Engineer: The target is an acyl carrier protein from Clostridia: MVGIKGVIQLPESIFAKIKPVLEEQFIFEGELTLKTRFLEDLGADSLDIVQLLSDLEDMFDIKMPPEDLVNIQTVGDIVDYIARHTSPAQ

The starting nanobody is: QVQLQESGGGLVQAGGSLRLSCAASGSFSIIIVMGWYRQAPGKQRELVAAINDDGGLRYANSVKGRFTISRDNAANTVYLQMNSLKPEDTAVYYCNVLALLPGGSLSDYWGQGTQVTVSS

Co-folded model of the target and the binder:
């Protein structure tokens, strides 16, 4: 069980976990970074987004409803969202 | 805002077929994605099949070749034809819809779920 232990997840650790998922799902020239945009850089369509959210919800055991994600544009935005929802408020 | 009406579940013998239906009604500009998730006891919900407004399709690997998703845009209804059913397909199946609302926001909606039980 790599990287998930029920403790606070650092943003860089979260990025390391989701990067392979993005690389498997999308064809992208260059290096994926926290600034990579889902629509403009990865060309994500609606089915890509639905699949990605399903995969991330399973991987991190969280809920990611679309109404919470309305301002999500980049990989960094998703990482920040996951970090906030897998960390106790403390 | 959006109501989902699911039907078509039930008990069936292994090797049999069922057809699920889910009709969307209410207030929306466009339904972008319609699909089906399933959840077996003690397991997380998983995507089974999805169809978008451009006709794009996605299936879980475990159902490819056995299940067919289709969509009637005039009726705002999604169908899942399930053939060659196996006991492993036993689960509650949930309709899911991603919609663009009249105010321009995106939201998803979930059905109440319909039980599919496949006996050996």
């Amino acid at each position: 069980m790599v990287g998930i232990k029920g403790v606070i997840q650092l943003p860089e650790s979260i990025f390391a976990k989701i990067k392979p998922v993005l690389e498997e799902q999308f064809i992208f020239e260059g290096e994926l970074t926290l600034k990579t945009r889902f629509l403009e850089d990865l060309g994500a369509d609606s089915l890509d987004i639905v699949q990605l959210l399903s995969d991330l919800e399973d991987m991190f055991d969280i809920k990611m409803p679309p109404e919470d994600l309305v301002n999500i544009q980049t990989v960094g935005d998703i990482v920040d969202y996951i970090a906030r929802h897998t960390s106790p408020a403390q | 805002q959006v109501q989902l009406q699911e039907s078509g579940g039930g008990l069936v013998q292994a090797g049999g077929s069922l057809r699920l239906s889910c009709a969307a009604s209410g207030s929306f500009s466009i339904i972008i994605v319609m699909g089906w998730y399933r959840q077996a006891p003690g397991k997380q919900r998983e995507l089974v099949a999805a169809i978008n407004d451009d006709g794009g399709l996605r299936y879980a690997n475990s159902v490819k070749g056995r299940f067919t998703i289709s969509r009637d845009n005039a009726a705002n209804t999604v169908y899942l034809q399930m053939n060659s059913l196996k006991p492993e397909d036993t689960a509650v199946y949930y309709c899911n819809v991603l919609a663009l609302l009249p105010g321009g926001s995106l939201s998803d909606y979930w059905g109440q779920g319909t039980q599919v039980t496949v006996s050996s």

How does it sit?

Analyst: Mostly against the target's helices. Numbering each chain sequentially, binder Val33, Asn52 and Arg58 gather around target Leu47, while CDR3 residues Leu98 and Asp108 meet target Pro66. The framework rests against target Gln51, Ser54 and Asp58. Structures and binding changes here are a model's predictions, not measurements.

Engineer: What comes of tryptophan, leucine, isoleucine and phenylalanine in place of binder Asn52, Arg58, Leu98 and Asp108, respectively?

Analyst: Predicted affinity is lower. Asn52 had a hydrogen bond to target Ser46, and Arg58 a salt bridge to target Asp48. Losing those may matter, but this variant has no reliable pose.

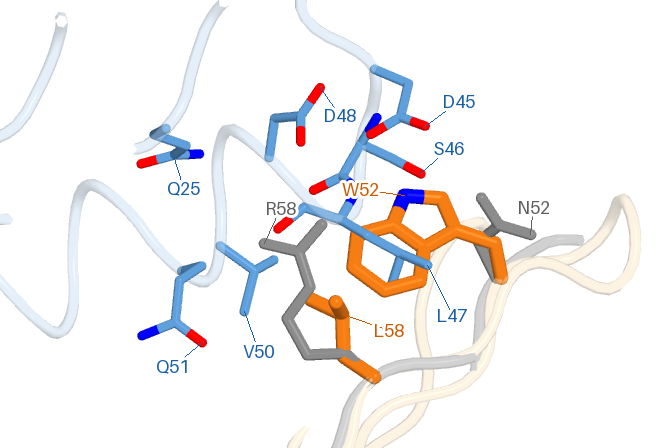
Leu58 and Trp52 overlaid on the earlier pose near target Ser46 and Asp48, with old side chains gray, new ones orange and target residues blue. Each close-up shows one of several predicted models, with close polar atoms joined by dashes; only those that persist from model to model count as bonds in the text.

Engineer: And valine in place of Ile51, with tryptophan in place of Leu98?

Analyst: That is predicted to strengthen binding. Leu98 met only target Pro66, whereas tryptophan also reaches target Ile49, Val50 and Leu53. Position 51 stays peripheral, so the large ring covering this hydrophobic patch probably explains the gain. This becomes the template, the design that further mutations build on.

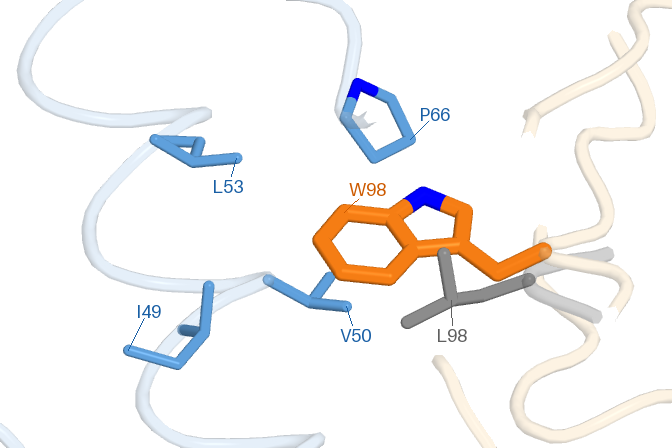
Tryptophan in place of Leu98, beside target Ile49, Val50, Leu53 and Pro66.

Engineer: Glutamine in place of Asn52, and phenylalanine in place of Leu106?

Analyst: A large predicted loss. Asn52 bonded to target Ser46 and Leu106 lay against target Pro66. Larger residues may fit poorly, though their placement is uncertain.

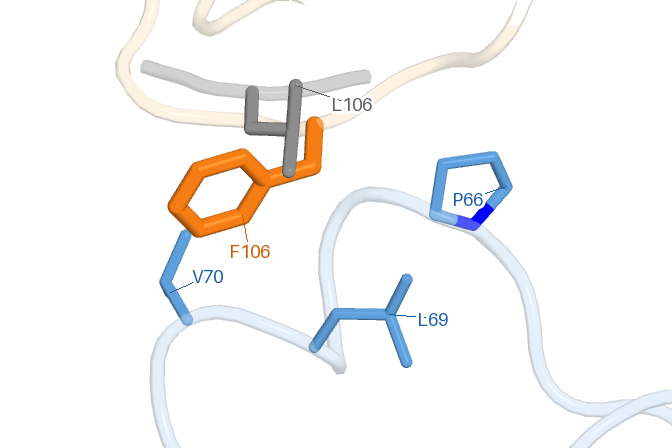
Phenylalanine in place of Leu106, with target Pro66, Leu69 and Val70.

Engineer: What about proline in place of Gly56 and phenylalanine in place of Arg58?

Analyst: Predicted affinity is far lower, with no dependable pose. Phenylalanine cannot keep the salt bridge to target Asp48, and proline may strain CDR2 where glycine skimmed target Leu47.

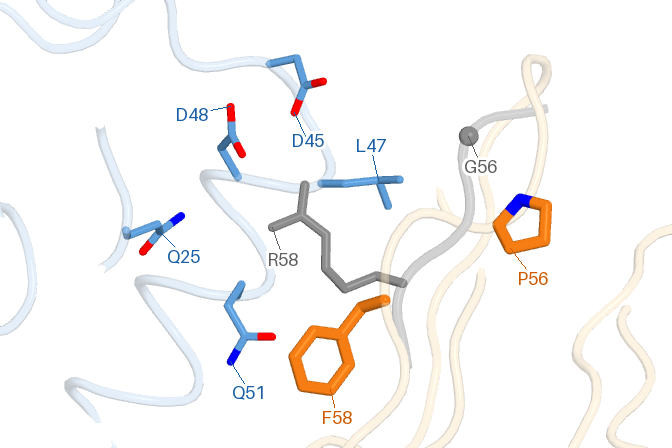
Pro56 and Phe58 laid onto the earlier pose, near target Leu47 and Asp48.

Engineer: Glycine in place of Arg58, plus glutamine in place of Ser107?

Analyst: The predicted effect is strongly negative, and the pose is unresolved. Ser107 hardly engaged the target, so the likelier cause is leaving target Leu47 and Asp48 without arginine's side chain.

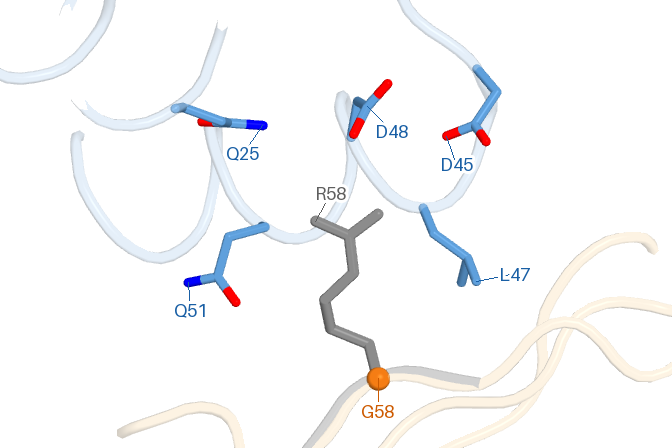
Gly58 superimposed on the earlier pose, with target Leu47, Asp48 and Gln51.

Engineer: Suppose glutamate goes in place of both Leu57 and Leu106.

Analyst: That is predicted to weaken binding greatly. Leu57 grazed target Leu47, and Leu106 leaned on target Pro66. The new contacts are unknown, but this acidic target may repel added negative charge.

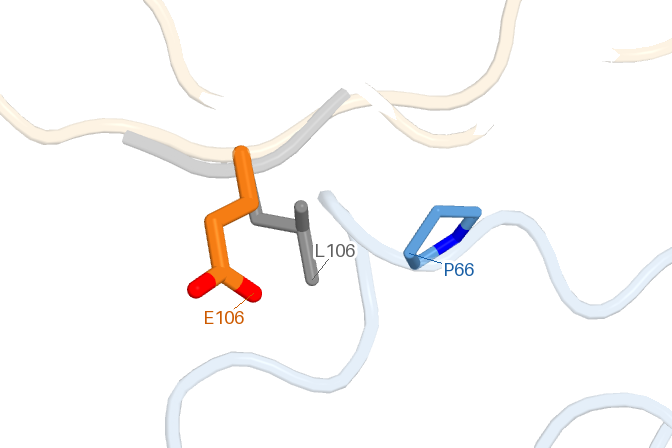
Glu106 overlaid on the earlier pose, beside target Pro66.

Engineer: Isoleucine in place of Val33, with histidine in place of Asn52?

Analyst: Far inferior by the score. Val33 touched target Val50, and Asn52 bonded to target Ser46. Extra bulk may crowd that helix, though the model cannot place this variant reliably.

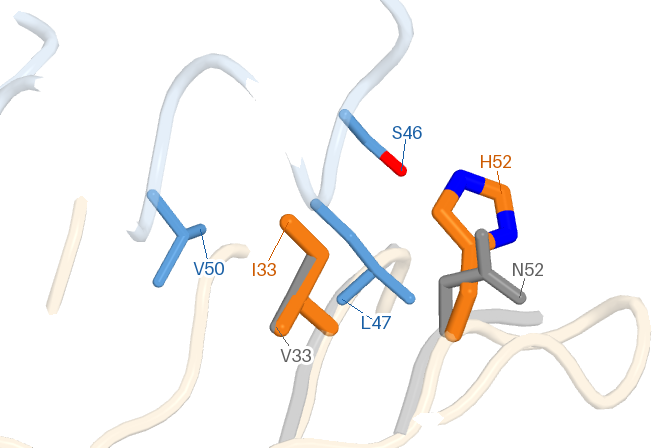
Ile33 and His52 on the earlier pose, near target Ser46, Leu47 and Val50.

Engineer: How about leucine in place of Arg58 and isoleucine in place of Leu106?

Analyst: A predicted gain, so both join the template. Leu58 contacts target Gln51, giving up arginine's contacts with target Leu47 and Asp48, so that salt bridge appears dispensable. Ile106 loosens contact with target Pro66, and the binder's own Leu47 shifts from target Gln51 to Ser54. These exchanges don't clearly explain the gain.

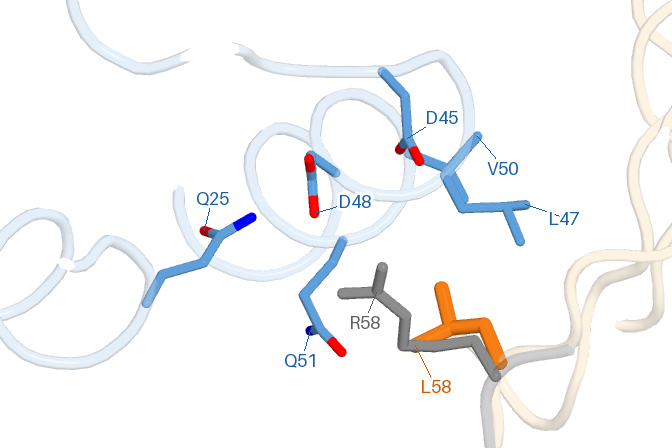
Leucine in place of Arg58, with target Leu47, Asp48 and Gln51.

Engineer: Leucine in place of Ile32, isoleucine in place of Trp98, and tyrosine in place of both Gly56 and Asp108?

Analyst: Predicted affinity drops sharply, and no clear pose emerges. Isoleucine probably cannot span the target's hydrophobic patch as tryptophan did, although any of the four mutations could contribute.

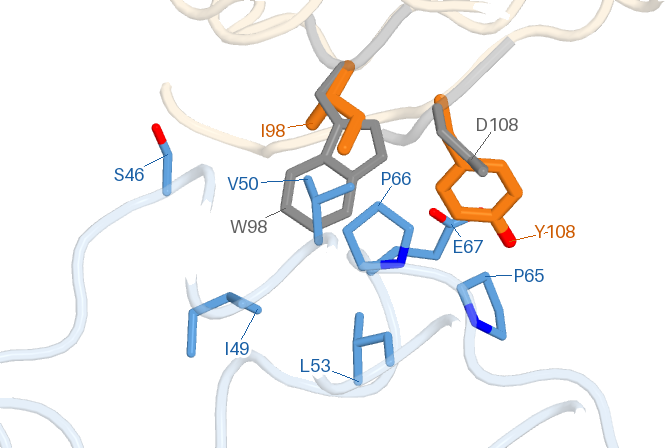
Ile98 and Tyr108 laid onto the earlier pose, near target Val50, Pro66 and Glu67.

Engineer: And tyrosine in place of both Val51 and Asp108?

Analyst: The predicted effect is negative. Tyr108 removes a like charge near target Glu67 and reaches target Val70, but the backbone hydrogen bond to Glu67 disappears. Trp98 trades target Leu53 for Ser46, Val33 loses target Leu47, and Tyr51 remains marginal. The lost packing may outweigh the relief from repulsion.

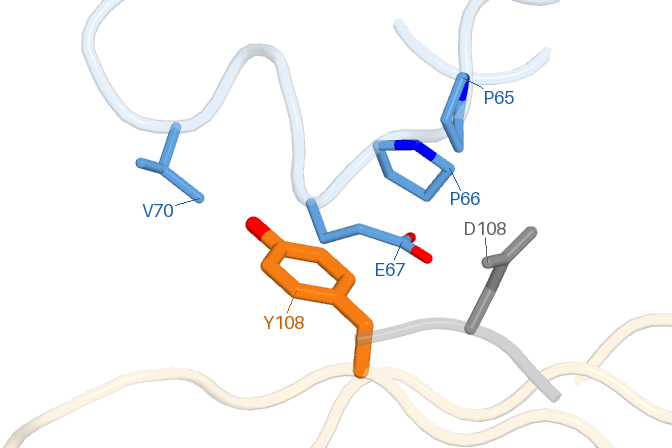
Tyrosine in place of Asp108, with target Pro66, Glu67 and Val70.

Engineer: What of glycine, arginine, methionine and threonine in place of Asp54, Gly56, Leu57 and Ser107, respectively?

Analyst: Predicted affinity is higher, and all four enter the template. Gly56 only brushed target Leu47, while arginine lies against it and forms salt bridges with target Asp45 and Asp48. That plausibly drives the gain, since the other three positions make little or no contact before or after.

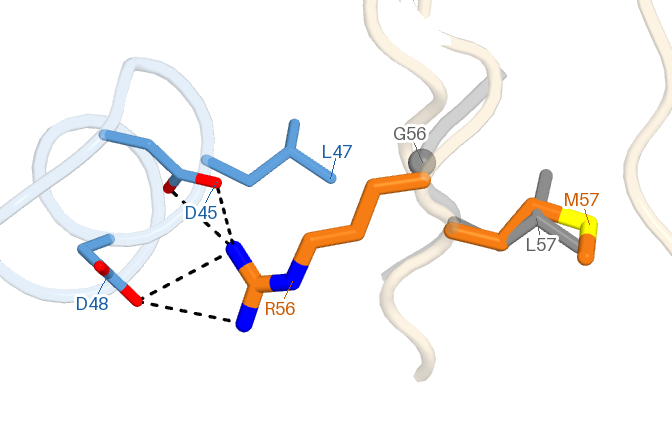
Arginine and methionine in place of Gly56 and Leu57, near target Asp45, Leu47 and Asp48.

Engineer: Arginine in place of Leu58, leucine in place of both Trp98 and Ile106, and serine in place of Thr107?

Analyst: These reversions bring a large predicted loss, with no trustworthy pose. Positions 106 and 107 were peripheral, so suspicion falls on losing Trp98's hydrophobic coverage and Leu58's fit against target Gln51.

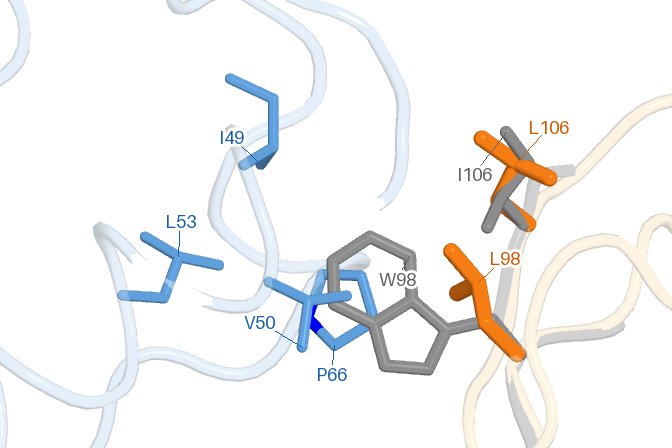
Leu98 and Leu106 overlaid on the earlier pose, with target Ile49, Val50, Leu53 and Pro66.

Engineer: Serine in place of both Arg56 and Thr107?

Analyst: This variant is inferior by the score. Ser56 scarcely reaches target Leu47 and loses the salt bridges, while position 107 keeps its faint contacts. That supports a role for arginine's charge and reach.

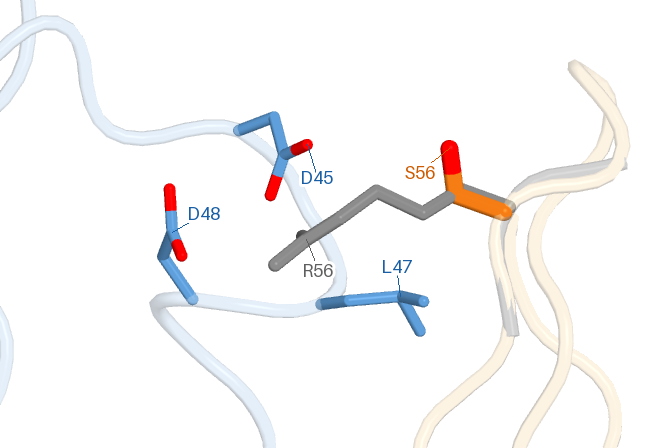
Serine in place of Arg56, beside target Asp45, Leu47 and Asp48.

Engineer: Aspartate in place of Leu58, with valine in place of Ile106?

Analyst: Binding is predicted to weaken. Val106 settles against target Pro66 and Val33 gains target Ser46, but Asp58 largely loses leucine's contact with target Gln51. Its charge may also be unwelcome near target Asp48.

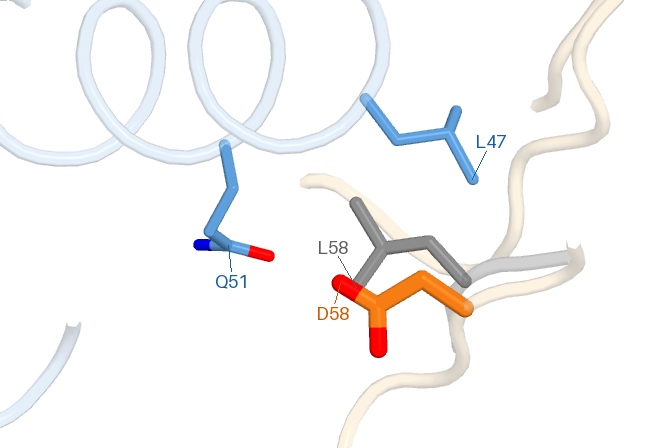
Aspartate in place of Leu58, with target Leu47 and Gln51.

Engineer: Glycine in place of Arg56, and glutamate in place of Leu58?

Analyst: Predicted affinity is much lower. The pose is uncertain, but glycine cannot pair with target Asp45 and Asp48 as arginine did, and they probably repel the glutamate.

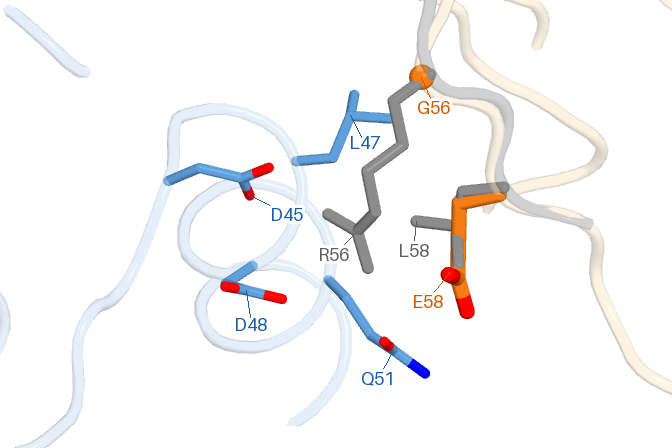
Gly56 and Glu58 superimposed on the earlier pose, near target Asp45, Asp48 and Gln51.

Engineer: What about leucine in place of Ile32 and aspartate in place of Ile106?

Analyst: A strongly negative predicted effect, without a settled pose. Both original residues made only glancing contacts, which explain little. Repulsion between Asp106 and target Glu67 is one possibility.

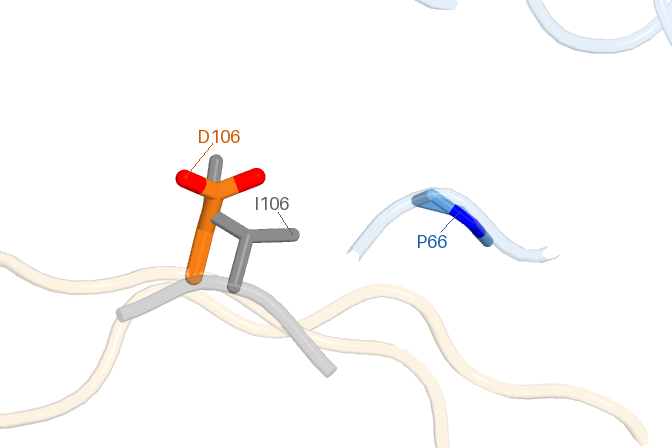
Aspartate in place of Ile106, beside target Pro66.

Engineer: Tyrosine in place of both Val33 and Trp98, lysine in place of Arg56, and leucine in place of Ile106?

Analyst: That is predicted to weaken binding severely. Tyrosine may crowd the spot where Val33 met target Leu47 and Val50. With mutations combined and no reliable placement, Lys56 and Tyr98 cannot be judged individually.

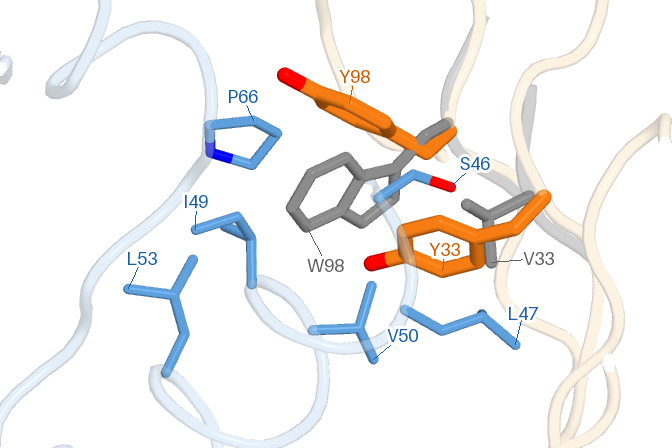
Tyr33 and Tyr98 on the earlier pose, near target Leu47, Val50, Leu53 and Pro66.

Engineer: Which design comes out best overall?

Analyst: The template carrying Val51, Gly54, Arg56, Met57, Leu58, Trp98, Ile106 and Thr107. It is far superior to the start by the score, though its predicted interface is only moderately confident. Its sequence is: QVQLQESGGGLVQAGGSLRLSCAASGSFSIIIVMGWYRQAPGKQRELVAAVNDGGRMLYANSVKGRFTISRDNAANTVYLQMNSLKPEDTAVYYCNVWALLPGGSITDYWGQGTQVTVSS

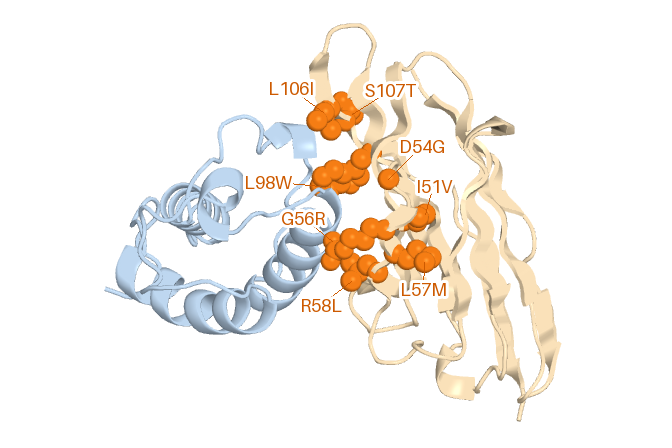
The final complex, with the target pale blue, the binder pale orange and side chains that differ from the start as orange spheres.

Engineer: So what does this target want from a binder?

Analyst: The predictions favor tryptophan at 98 over target Ile49, Val50, Leu53 and Pro66, arginine at 56 against target Asp45 and Asp48, and, in this setting, leucine at 58 beside target Gln51. They favor keeping compact Val33, hydrogen-bonding Asn52, and Asp108 despite its acidic neighbor. Framework Gln44 and Leu47 support the interface from the binder's side. They disfavor extra bulk at 33 and 52, smaller residues at 98, and acids at 57, 58 and 106. Every variant combines mutations, so each preference remains an inference.